# Side-chain swaps in an antibody Fv against a Desulfobotulus response regulatory domain

A surface that mixes hydrocarbon with charge poses a difficult problem, because a binder must cover the nonpolar side chains without stranding their polar neighbours away from water. The site on this response regulatory domain-containing protein from Desulfobotulus was such a surface, with aliphatic and aromatic residues lying among arginines and loop backbone. All structures and outcomes below were computed predictions, untested by experiment.

Target sequence: MSPCLYILFADPNPHICQLLQRELRMLPCRALTFCTGYALMERIQQDTRKGTIPDLVVLDPDLADIRREDLLAALHMQLPATPLVLHSLHAGQRHRMDIPLPPLLIFMEKNSSSHIRIRRLIETRIQWQGDH

Starting Fv: VH: QVQLQQSGPELVRPGASVKMSCKASGYTITNYAMHWVKQRPGQALEWIGMIDYFLRYKTLNQKFRGKATLNVDKSSNTAYMQLSSLTSEDSAVYYCARDDYGVFYWGQGTTLTVSS VL: DIQMTQSPASLSASVGETVTITCRASENINNTLTWYQQKQGKSPQLLVYNADSLEEGVPSRFSGSGSGTQFSLKINSLQPEDFGGYFCQHLDFDLSTFGGGTKLEVK

Structure prediction before any mutation:
Amino acid sequence: MSPCLYILFADPNPHICQLLQRELRMLPCRALTFCTGYALMERIQQDTRKGTIPDLVVLDPDLADIRREDLLAALHMQLPATPLVLHSLHAGQRHRMDIPLPPLLIFMEKNSSSHIRIRRLIETRIQWQGDH
Amino acid sequence: QVQLQQSGPELVRPGASVKMSCKASGYTITNYAMHWVKQRPGQALEWIGMIDYFLRYKTLNQKFRGKATLNVDKSSNTAYMQLSSLTSEDSAVYYCARDDYGVFYWGQGTTLTVSS
Amino acid sequence: DIQMTQSPASLSASVGETVTITCRASENINNTLTWYQQKQGKSPQLLVYNADSLEEGVPSRFSGSGSGTQFSLKINSLQPEDFGGYFCQHLDFDLSTFGGGTKLEVK
Repeated sequence: MSPCLYILFADPNPHICQLLQRELRMLPCRALTFCTGYALMERIQQDTRKGTIPDLVVLDPDLADIRREDLLAALHMQLPATPLVLHSLHAGQRHRMDIPLPPLLIFMEKNSSSHIRIRRLIETRIQWQGDH
Repeated sequence: QVQLQQSGPELVRPGASVKMSCKASGYTITNYAMHWVKQRPGQALEWIGMIDYFLRYKTLNQKFRGKATLNVDKSSNTAYMQLSSLTSEDSAVYYCARDDYGVFYWGQGTTLTVSS
Repeated sequence: DIQMTQSPASLSASVGETVTITCRASENINNTLTWYQQKQGKSPQLLVYNADSLEEGVPSRFSGSGSGTQFSLKINSLQPEDFGGYFCQHLDFDLSTFGGGTKLEVK
């Protein structure tokens, strides 16, 4: 049996967090949501001490309590092998990478249908693990 | 230096299948999404689909569902696309492209000719 | 799905002229618009990304502008090597949409 996916969400808008939780409620995954960068990083640190690593992190990088660059650097340091989806209103195409950030960054524009695309991403990943 | 080396031209019969390769050098193929694009002579580009091995995600343009299959072989650092049930409409140049944060860096293309 | 409408489909111009090619997105895509040049029989080459950022090594006579739904590629003082194909692209993770392309021909 494939292990249940463990997914962390961070978004400053609690309605987005609630929407994402609802979208995933019937999937075989464990999804936790956070509204601040501090809360997200605290959970990652606690999990790391227990040897628990999330399978995916989906976040709005523009959280109120931490600068985008500092958050991404901290995530890369703590979770170097975890894919990171940047779910942002202003995702942009190309970013300057003066520091070698992981090529695991995925940019997805936040809009009225992006929660469905996030669900599809997770569903496809569940299917992928079940087939291998 | 990042490079995408695609396999050579293919001449195949209708109804057959073909498997094209796209070998990456200068980076680890599993760390970036790979896209595939079709271009018939004198026509616009058509997006076929994408695969991201590390994310364990792949999807196809609906037009190519049942036609194309995308895979990545981590050990050879190579992406593959298989086209099945070939017809003359499948005669085209096919590109692989690395997704570099929303822009494509393209391979040189593989020409497929489907001829009876 | 986002649709990209590129115009004109064909354009004739002389060396030294200035030309403008446009792409319209069916909905707001902010600045996530890329321009490529494609010579006959060759793979596309990146010109402009993020709507207005010129790729390294691309001549400064090329410039991109626009945001939201309207975008333009401008080529000042055309050179002989500038004739060929041009197209725009919007890419958002797992969906790519291309403009229909513009063939720039010598008059």

Binder residues carry the prefix HC or LC for the heavy or light chain, and unprefixed residues belong to the target. Numbering is sequential along each chain. Each variant was made from, and compared with, the incumbent, the best design up to that point.

## HC Y57F and HC G102W

HC Y57 lay against the helical residues L121 and T124, while the backbone of HC G102 hydrogen-bonded to Q93. With phenylalanine and tryptophan in their places, predicted affinity fell sharply. The complex could not be modelled reliably. An indole may have been too bulky for the glycine position, but the pairing left that uncertain.

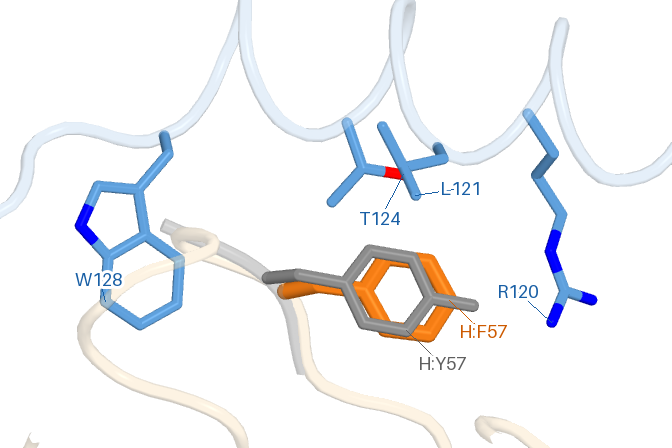
HC Y57F is shown with the old side chain in gray, the new one in orange, and target residues R120, L121, T124 and W128 in blue. Only one of the repeated predictions is pictured each time, with dashes for its possible hydrogen bonds; the discussion ignores those that don't recur across predictions.

## HC Y105P and LC L91K

Proline replaced HC Y105, which rested on R94 and hydrogen-bonded to it, and lysine replaced LC L91, which grazed Q93. The variant was a poorer predicted binder, with no dependable pose. Either the loss of a partner for R94 or the added positive charge could have been responsible.

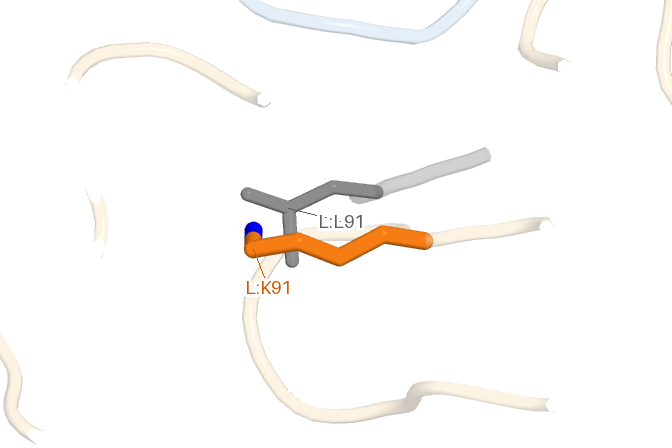
LC L91K is shown with no target residue near enough to draw.

## HC Y57F

This swap removed only the hydroxyl from the ring that touched L121 and T124. Predicted affinity was lower. The binding geometry was uncertain, and the starting contacts did not explain why the hydroxyl should matter.

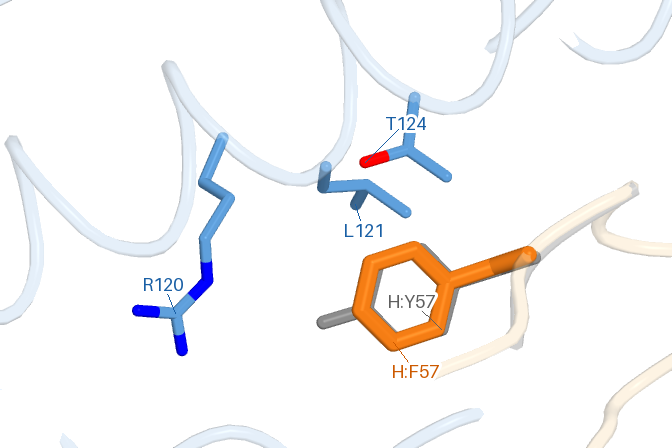
HC Y57F is shown beside R120, L121 and T124.

## LC D94Q

LC D94, in CDR-L3, formed a salt bridge with R117. Exchanging it for glutamine was predicted to diminish binding greatly. No trustworthy pose emerged, but the likely cause was that a longer, neutral amide could not replace the carboxylate facing the arginine.

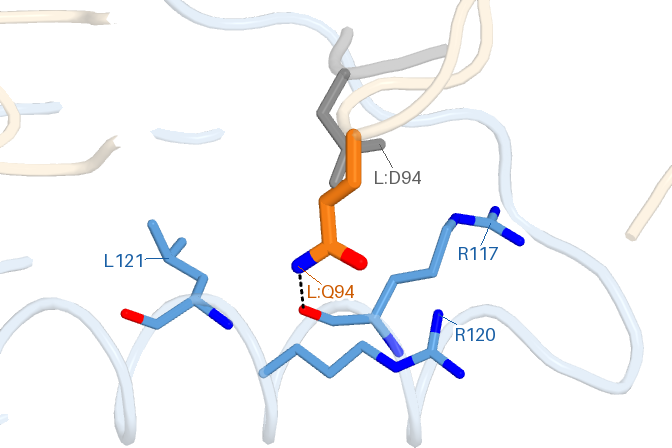
LC D94Q is shown with R117, R120 and L121.

## LC E55L and LC D92V

Two acids were swapped for hydrophobic residues. LC E55 had paired with R94, and LC D92 had paired with R117 while hydrogen-bonding to the E109 backbone. Predicted affinity dropped steeply, and the Fv could not be placed with confidence. Removing partners from both arginines was probably costly, although the two effects were not separated.

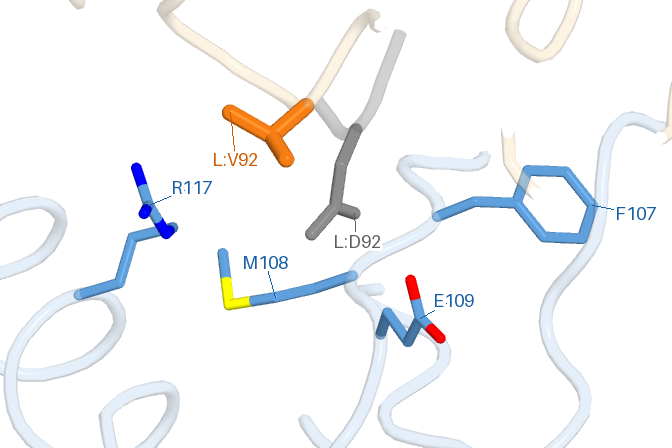
LC D92V is shown with F107, M108, E109 and R117.

## LC T32W

Tryptophan replaced the small CDR-L1 threonine that sat against G92 and Q93. Predicted affinity rose, and this variant became the incumbent.

LC W32 hydrogen-bonded to the L89 backbone and spread across H90, A91, F107, M108 and E109. Its neighbours adjusted as well: LC N31 gained contact with H90 and a hydrogen bond to the A91 backbone, while LC N50 traded a bond to the R94 backbone for one to that of G92. The indole probably suited this junction of loop and strand by combining a broad face with a hydrogen-bond donor.

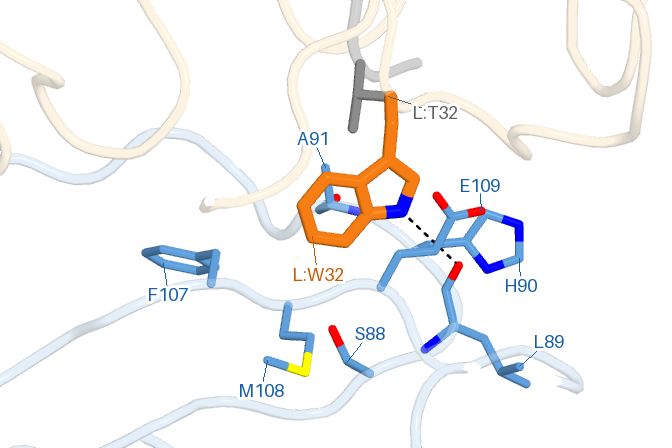
LC T32W is shown among L89, H90, A91, F107, M108 and E109.

## LC S53T and LC F93K

Threonine replaced LC S53, which had no persistent contact, and lysine replaced LC F93, which covered I106 and M108. The pair was predicted to diminish binding. LC T53 only brushed Q18, LC K93 found no stable partner, and contacts elsewhere with P83, L121 and H90 were lost. A charged side chain was plausibly a poor substitute for a ring on this nonpolar strand, though that swap was not tested alone.

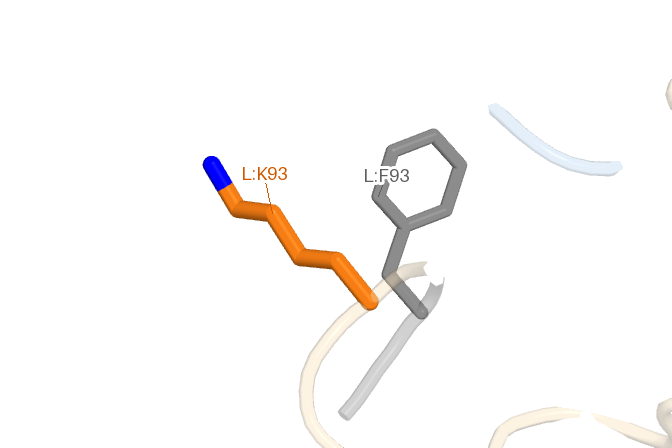
LC F93K is shown with the old binder laid onto the new pose and no target residue near enough to draw.

## HC Y57N and LC D92Y

In the incumbent, HC Y57 touched L121 and T124 and hydrogen-bonded to R120, while LC D92 linked R117 to the E109 backbone. Asparagine and tyrosine at these positions gave a far poorer predicted binder, without a reliable pose. LC D92 had lain close to the like charge of E109, but any relief from that repulsion was apparently outweighed by losing the salt bridge, the HC ring, or both.

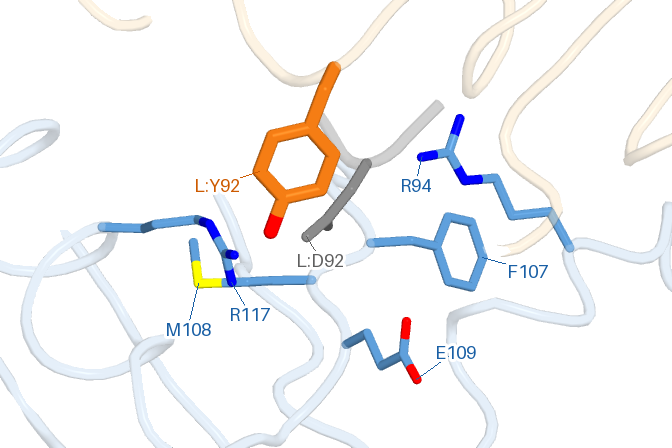
LC D92Y is shown with R94, F107, M108, E109 and R117.

## LC W32F

Phenylalanine replaced the tryptophan that bonded to the L89 backbone and spanned the loop and strand. Predicted affinity fell. The smaller ring touched H90, A91, R94 and E109 but lacked the hydrogen bond and the contacts with F107 and M108, and LC N31 lost H90. Aromatic character alone therefore seemed unable to match the indole's reach and donor group.

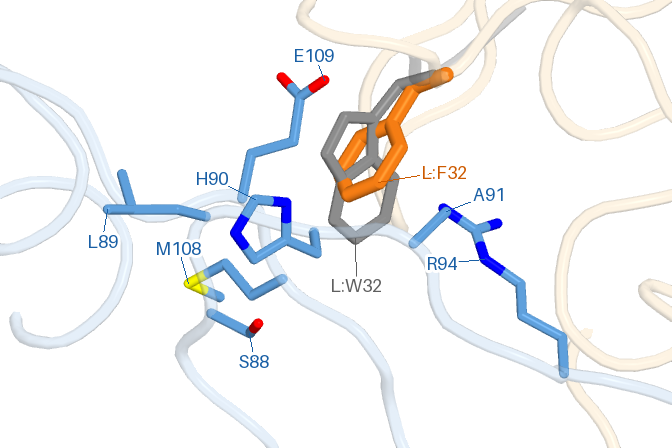
LC W32F is shown among L89, H90, A91, R94, M108 and E109.

## LC Y49E

The framework residue LC Y49, which leaned on R94, became glutamate. Predicted affinity was essentially unchanged, and the swap was not kept. LC E49 retained the contact and added a salt bridge to R94 and a hydrogen bond to H95, while HC Y32 reached P103. The cost of desolvating another carboxylate may have cancelled these gains.

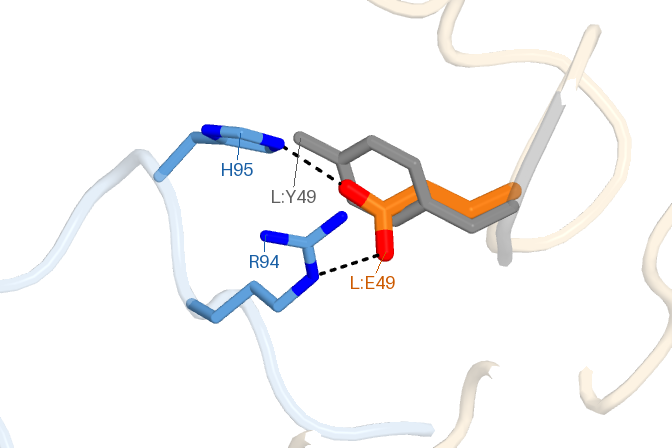
LC Y49E is shown beside R94 and H95.

## HC N31E

Glutamate replaced HC N31, a CDR-H1 residue resting on P103. The variant was about as good a predicted binder as the incumbent, which stayed in place. HC E31 still touched P103, now joined by HC Y32, and HC R56 came near the like charge of R125. The new acid found no charged partner, which probably explained its lack of effect.

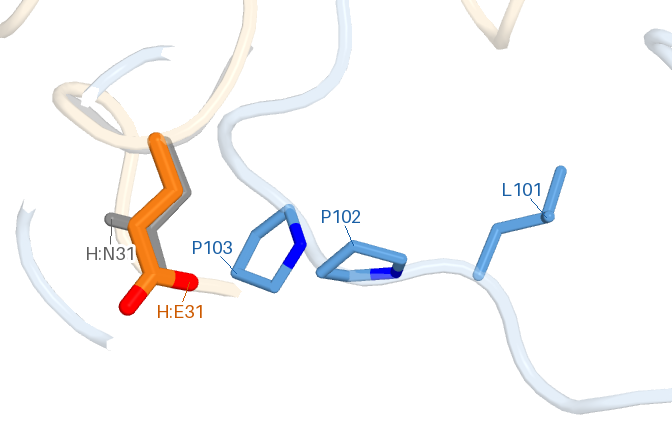
HC N31E is shown with L101, P102 and P103.

## HC Y53L

HC Y53, in CDR-H2, lay against W128. Swapping it for leucine was predicted to boost binding, and the change joined LC T32W in the incumbent. HC L53 kept the W128 contact. Elsewhere, LC D92 exchanged its backbone hydrogen bond to R117 for a packing contact, and HC R56 approached R125. A compact aliphatic group may have fitted the indole more easily, but the contacts offered no clear explanation.

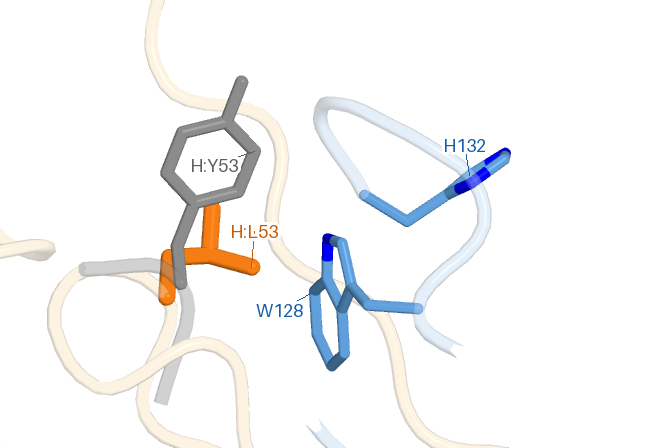
HC Y53L is shown beside W128 and H132.

## HC Y57F and HC D99N

HC Y57, still on L121 and T124, became phenylalanine, and HC D99, which had no lasting target contact, became asparagine. Predicted affinity was higher, and both swaps were carried forward.

HC F57 touched the same residues, HC N99 remained without a steady partner, and LC D92 lost its packing against R117, none of which accounted for the gain. Since HC Y57F alone had lowered predicted affinity in the starting design, neutralizing HC D99 may have helped. The background had also changed, however, so neither swap could be given the credit.

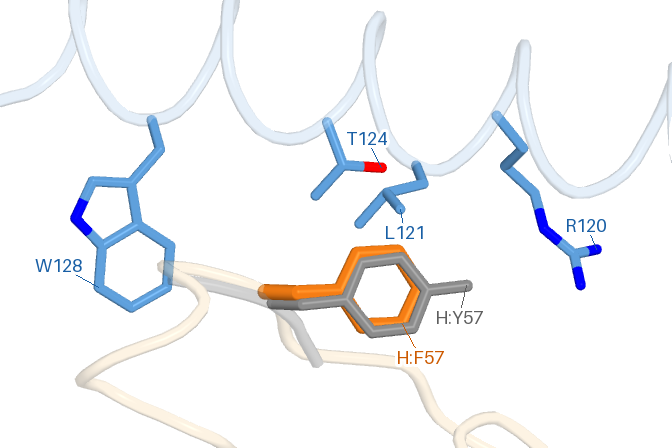
HC Y57F is shown with R120, L121, T124 and W128.

## HC F54Y and HC Y101N

Tyrosine replaced HC F54, which nestled against A81, T82, P83 and L104. Asparagine replaced HC Y101, which contacted R94, L101, L105 and F107 and hydrogen-bonded to the P102 backbone. The result was a poorer predicted binder. HC Y54 kept its contacts and added hydrogen bonds to the A81 and T82 backbone, whereas HC N101 retained only F107. Loss of the large CDR-H3 ring probably outweighed the new bonds.

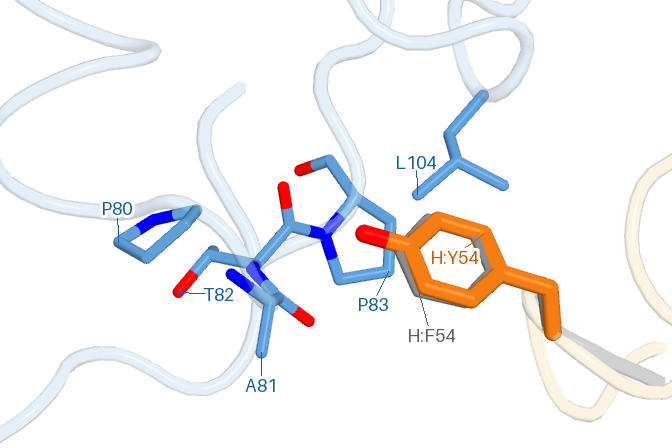
HC F54Y is shown with P80, A81, T82, P83 and L104.

## LC I29S

LC I29, which made only glancing contact with E109, became serine. Predicted affinity was much lower, and no well-defined complex emerged. So slight a contact could hardly explain the result. The isoleucine may instead have supported CDR-L1 from within, positioning LC W32 and its neighbours.

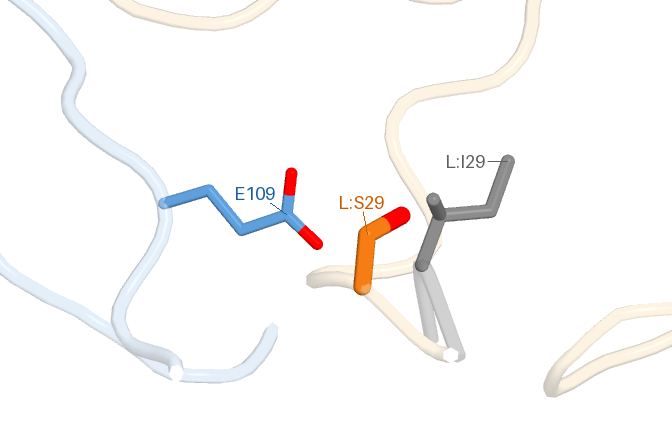
LC I29S is shown near E109, with the variant laid onto the earlier design's pose.

## LC N31D and LC S96N

Aspartate replaced LC N31, which touched H90 and bonded to the A91 backbone, and asparagine replaced LC S96, which had no regular contact. Predicted affinity fell by a large margin.

LC D31 merely skimmed A91 and Q93, and LC N96 did not engage the target. LC W32 lost its bond to L89, LC N30 its packing there, and HC Y101 its contact with L101. New contacts with E109 and R117 did not compensate. Replacing an amide donor with a carboxylate may have unsettled CDR-L1, although a contribution from LC S96N could not be excluded.

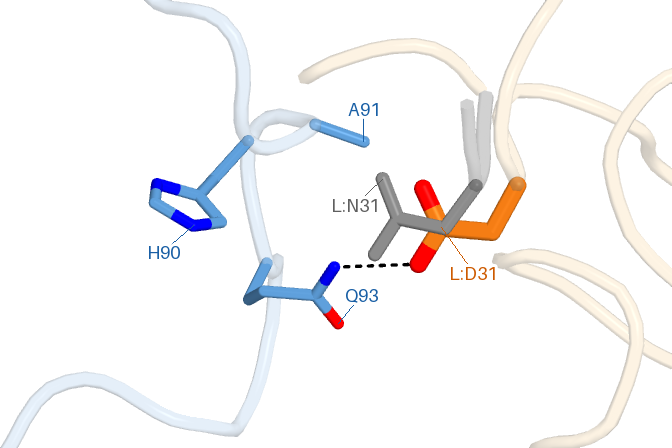
LC N31D is shown with H90, A91 and Q93.

## The resulting design and the preferences of the site

The best design combined LC T32W, HC Y53L, HC Y57F and HC D99N. It was a far better predicted binder than the starting Fv, and its interface was modelled with confidence.

Final Fv: VH: QVQLQQSGPELVRPGASVKMSCKASGYTITNYAMHWVKQRPGQALEWIGMIDLFLRFKTLNQKFRGKATLNVDKSSNTAYMQLSSLTSEDSAVYYCARNDYGVFYWGQGTTLTVSS VL: DIQMTQSPASLSASVGETVTITCRASENINNWLTWYQQKQGKSPQLLVYNADSLEEGVPSRFSGSGSGTQFSLKINSLQPEDFGGYFCQHLDFDLSTFGGGTKLEVK

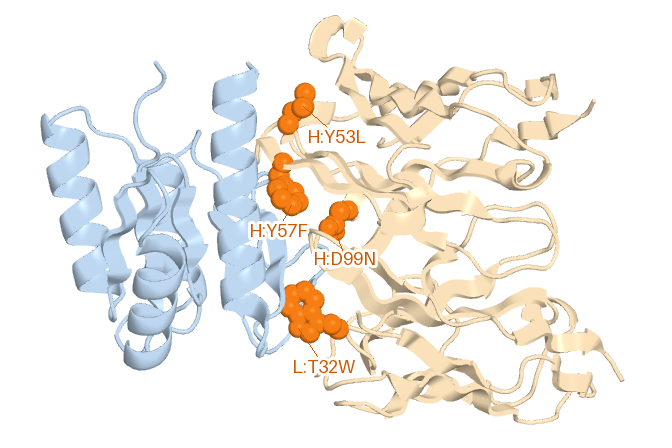
The whole final complex is shown with the target in pale blue, the binder in pale orange, and the side chains that differ from the start as orange spheres.

The predictions favored large rings over the target's strand and adjoining loops: tryptophan at LC 32, reaching from the L89 backbone to F107 and M108, phenylalanine at LC 93 on I106 and M108, and tyrosine at HC 101 on L105 and F107. Only the first was tested in isolation. In CDR-H2 they favored leucine over tyrosine at HC 53 against W128. Aromatic residues at HC 54 and HC 57 extended the nonpolar contact, though the preferred ring at HC 57 depended on context.

Around these contacts, the predictions favored keeping acids opposite the arginines, with LC D92 and LC D94 facing R117, and LC E55 and HC D100 facing R94. The evidence was clearest for LC D94, and further acids at LC 49 or HC 31 brought no predicted benefit. The changes to avoid were neutralizing the partners of R117, replacing interface rings with charged or small polar residues, and disturbing CDR-L1 at LC I29 or, probably, LC N31.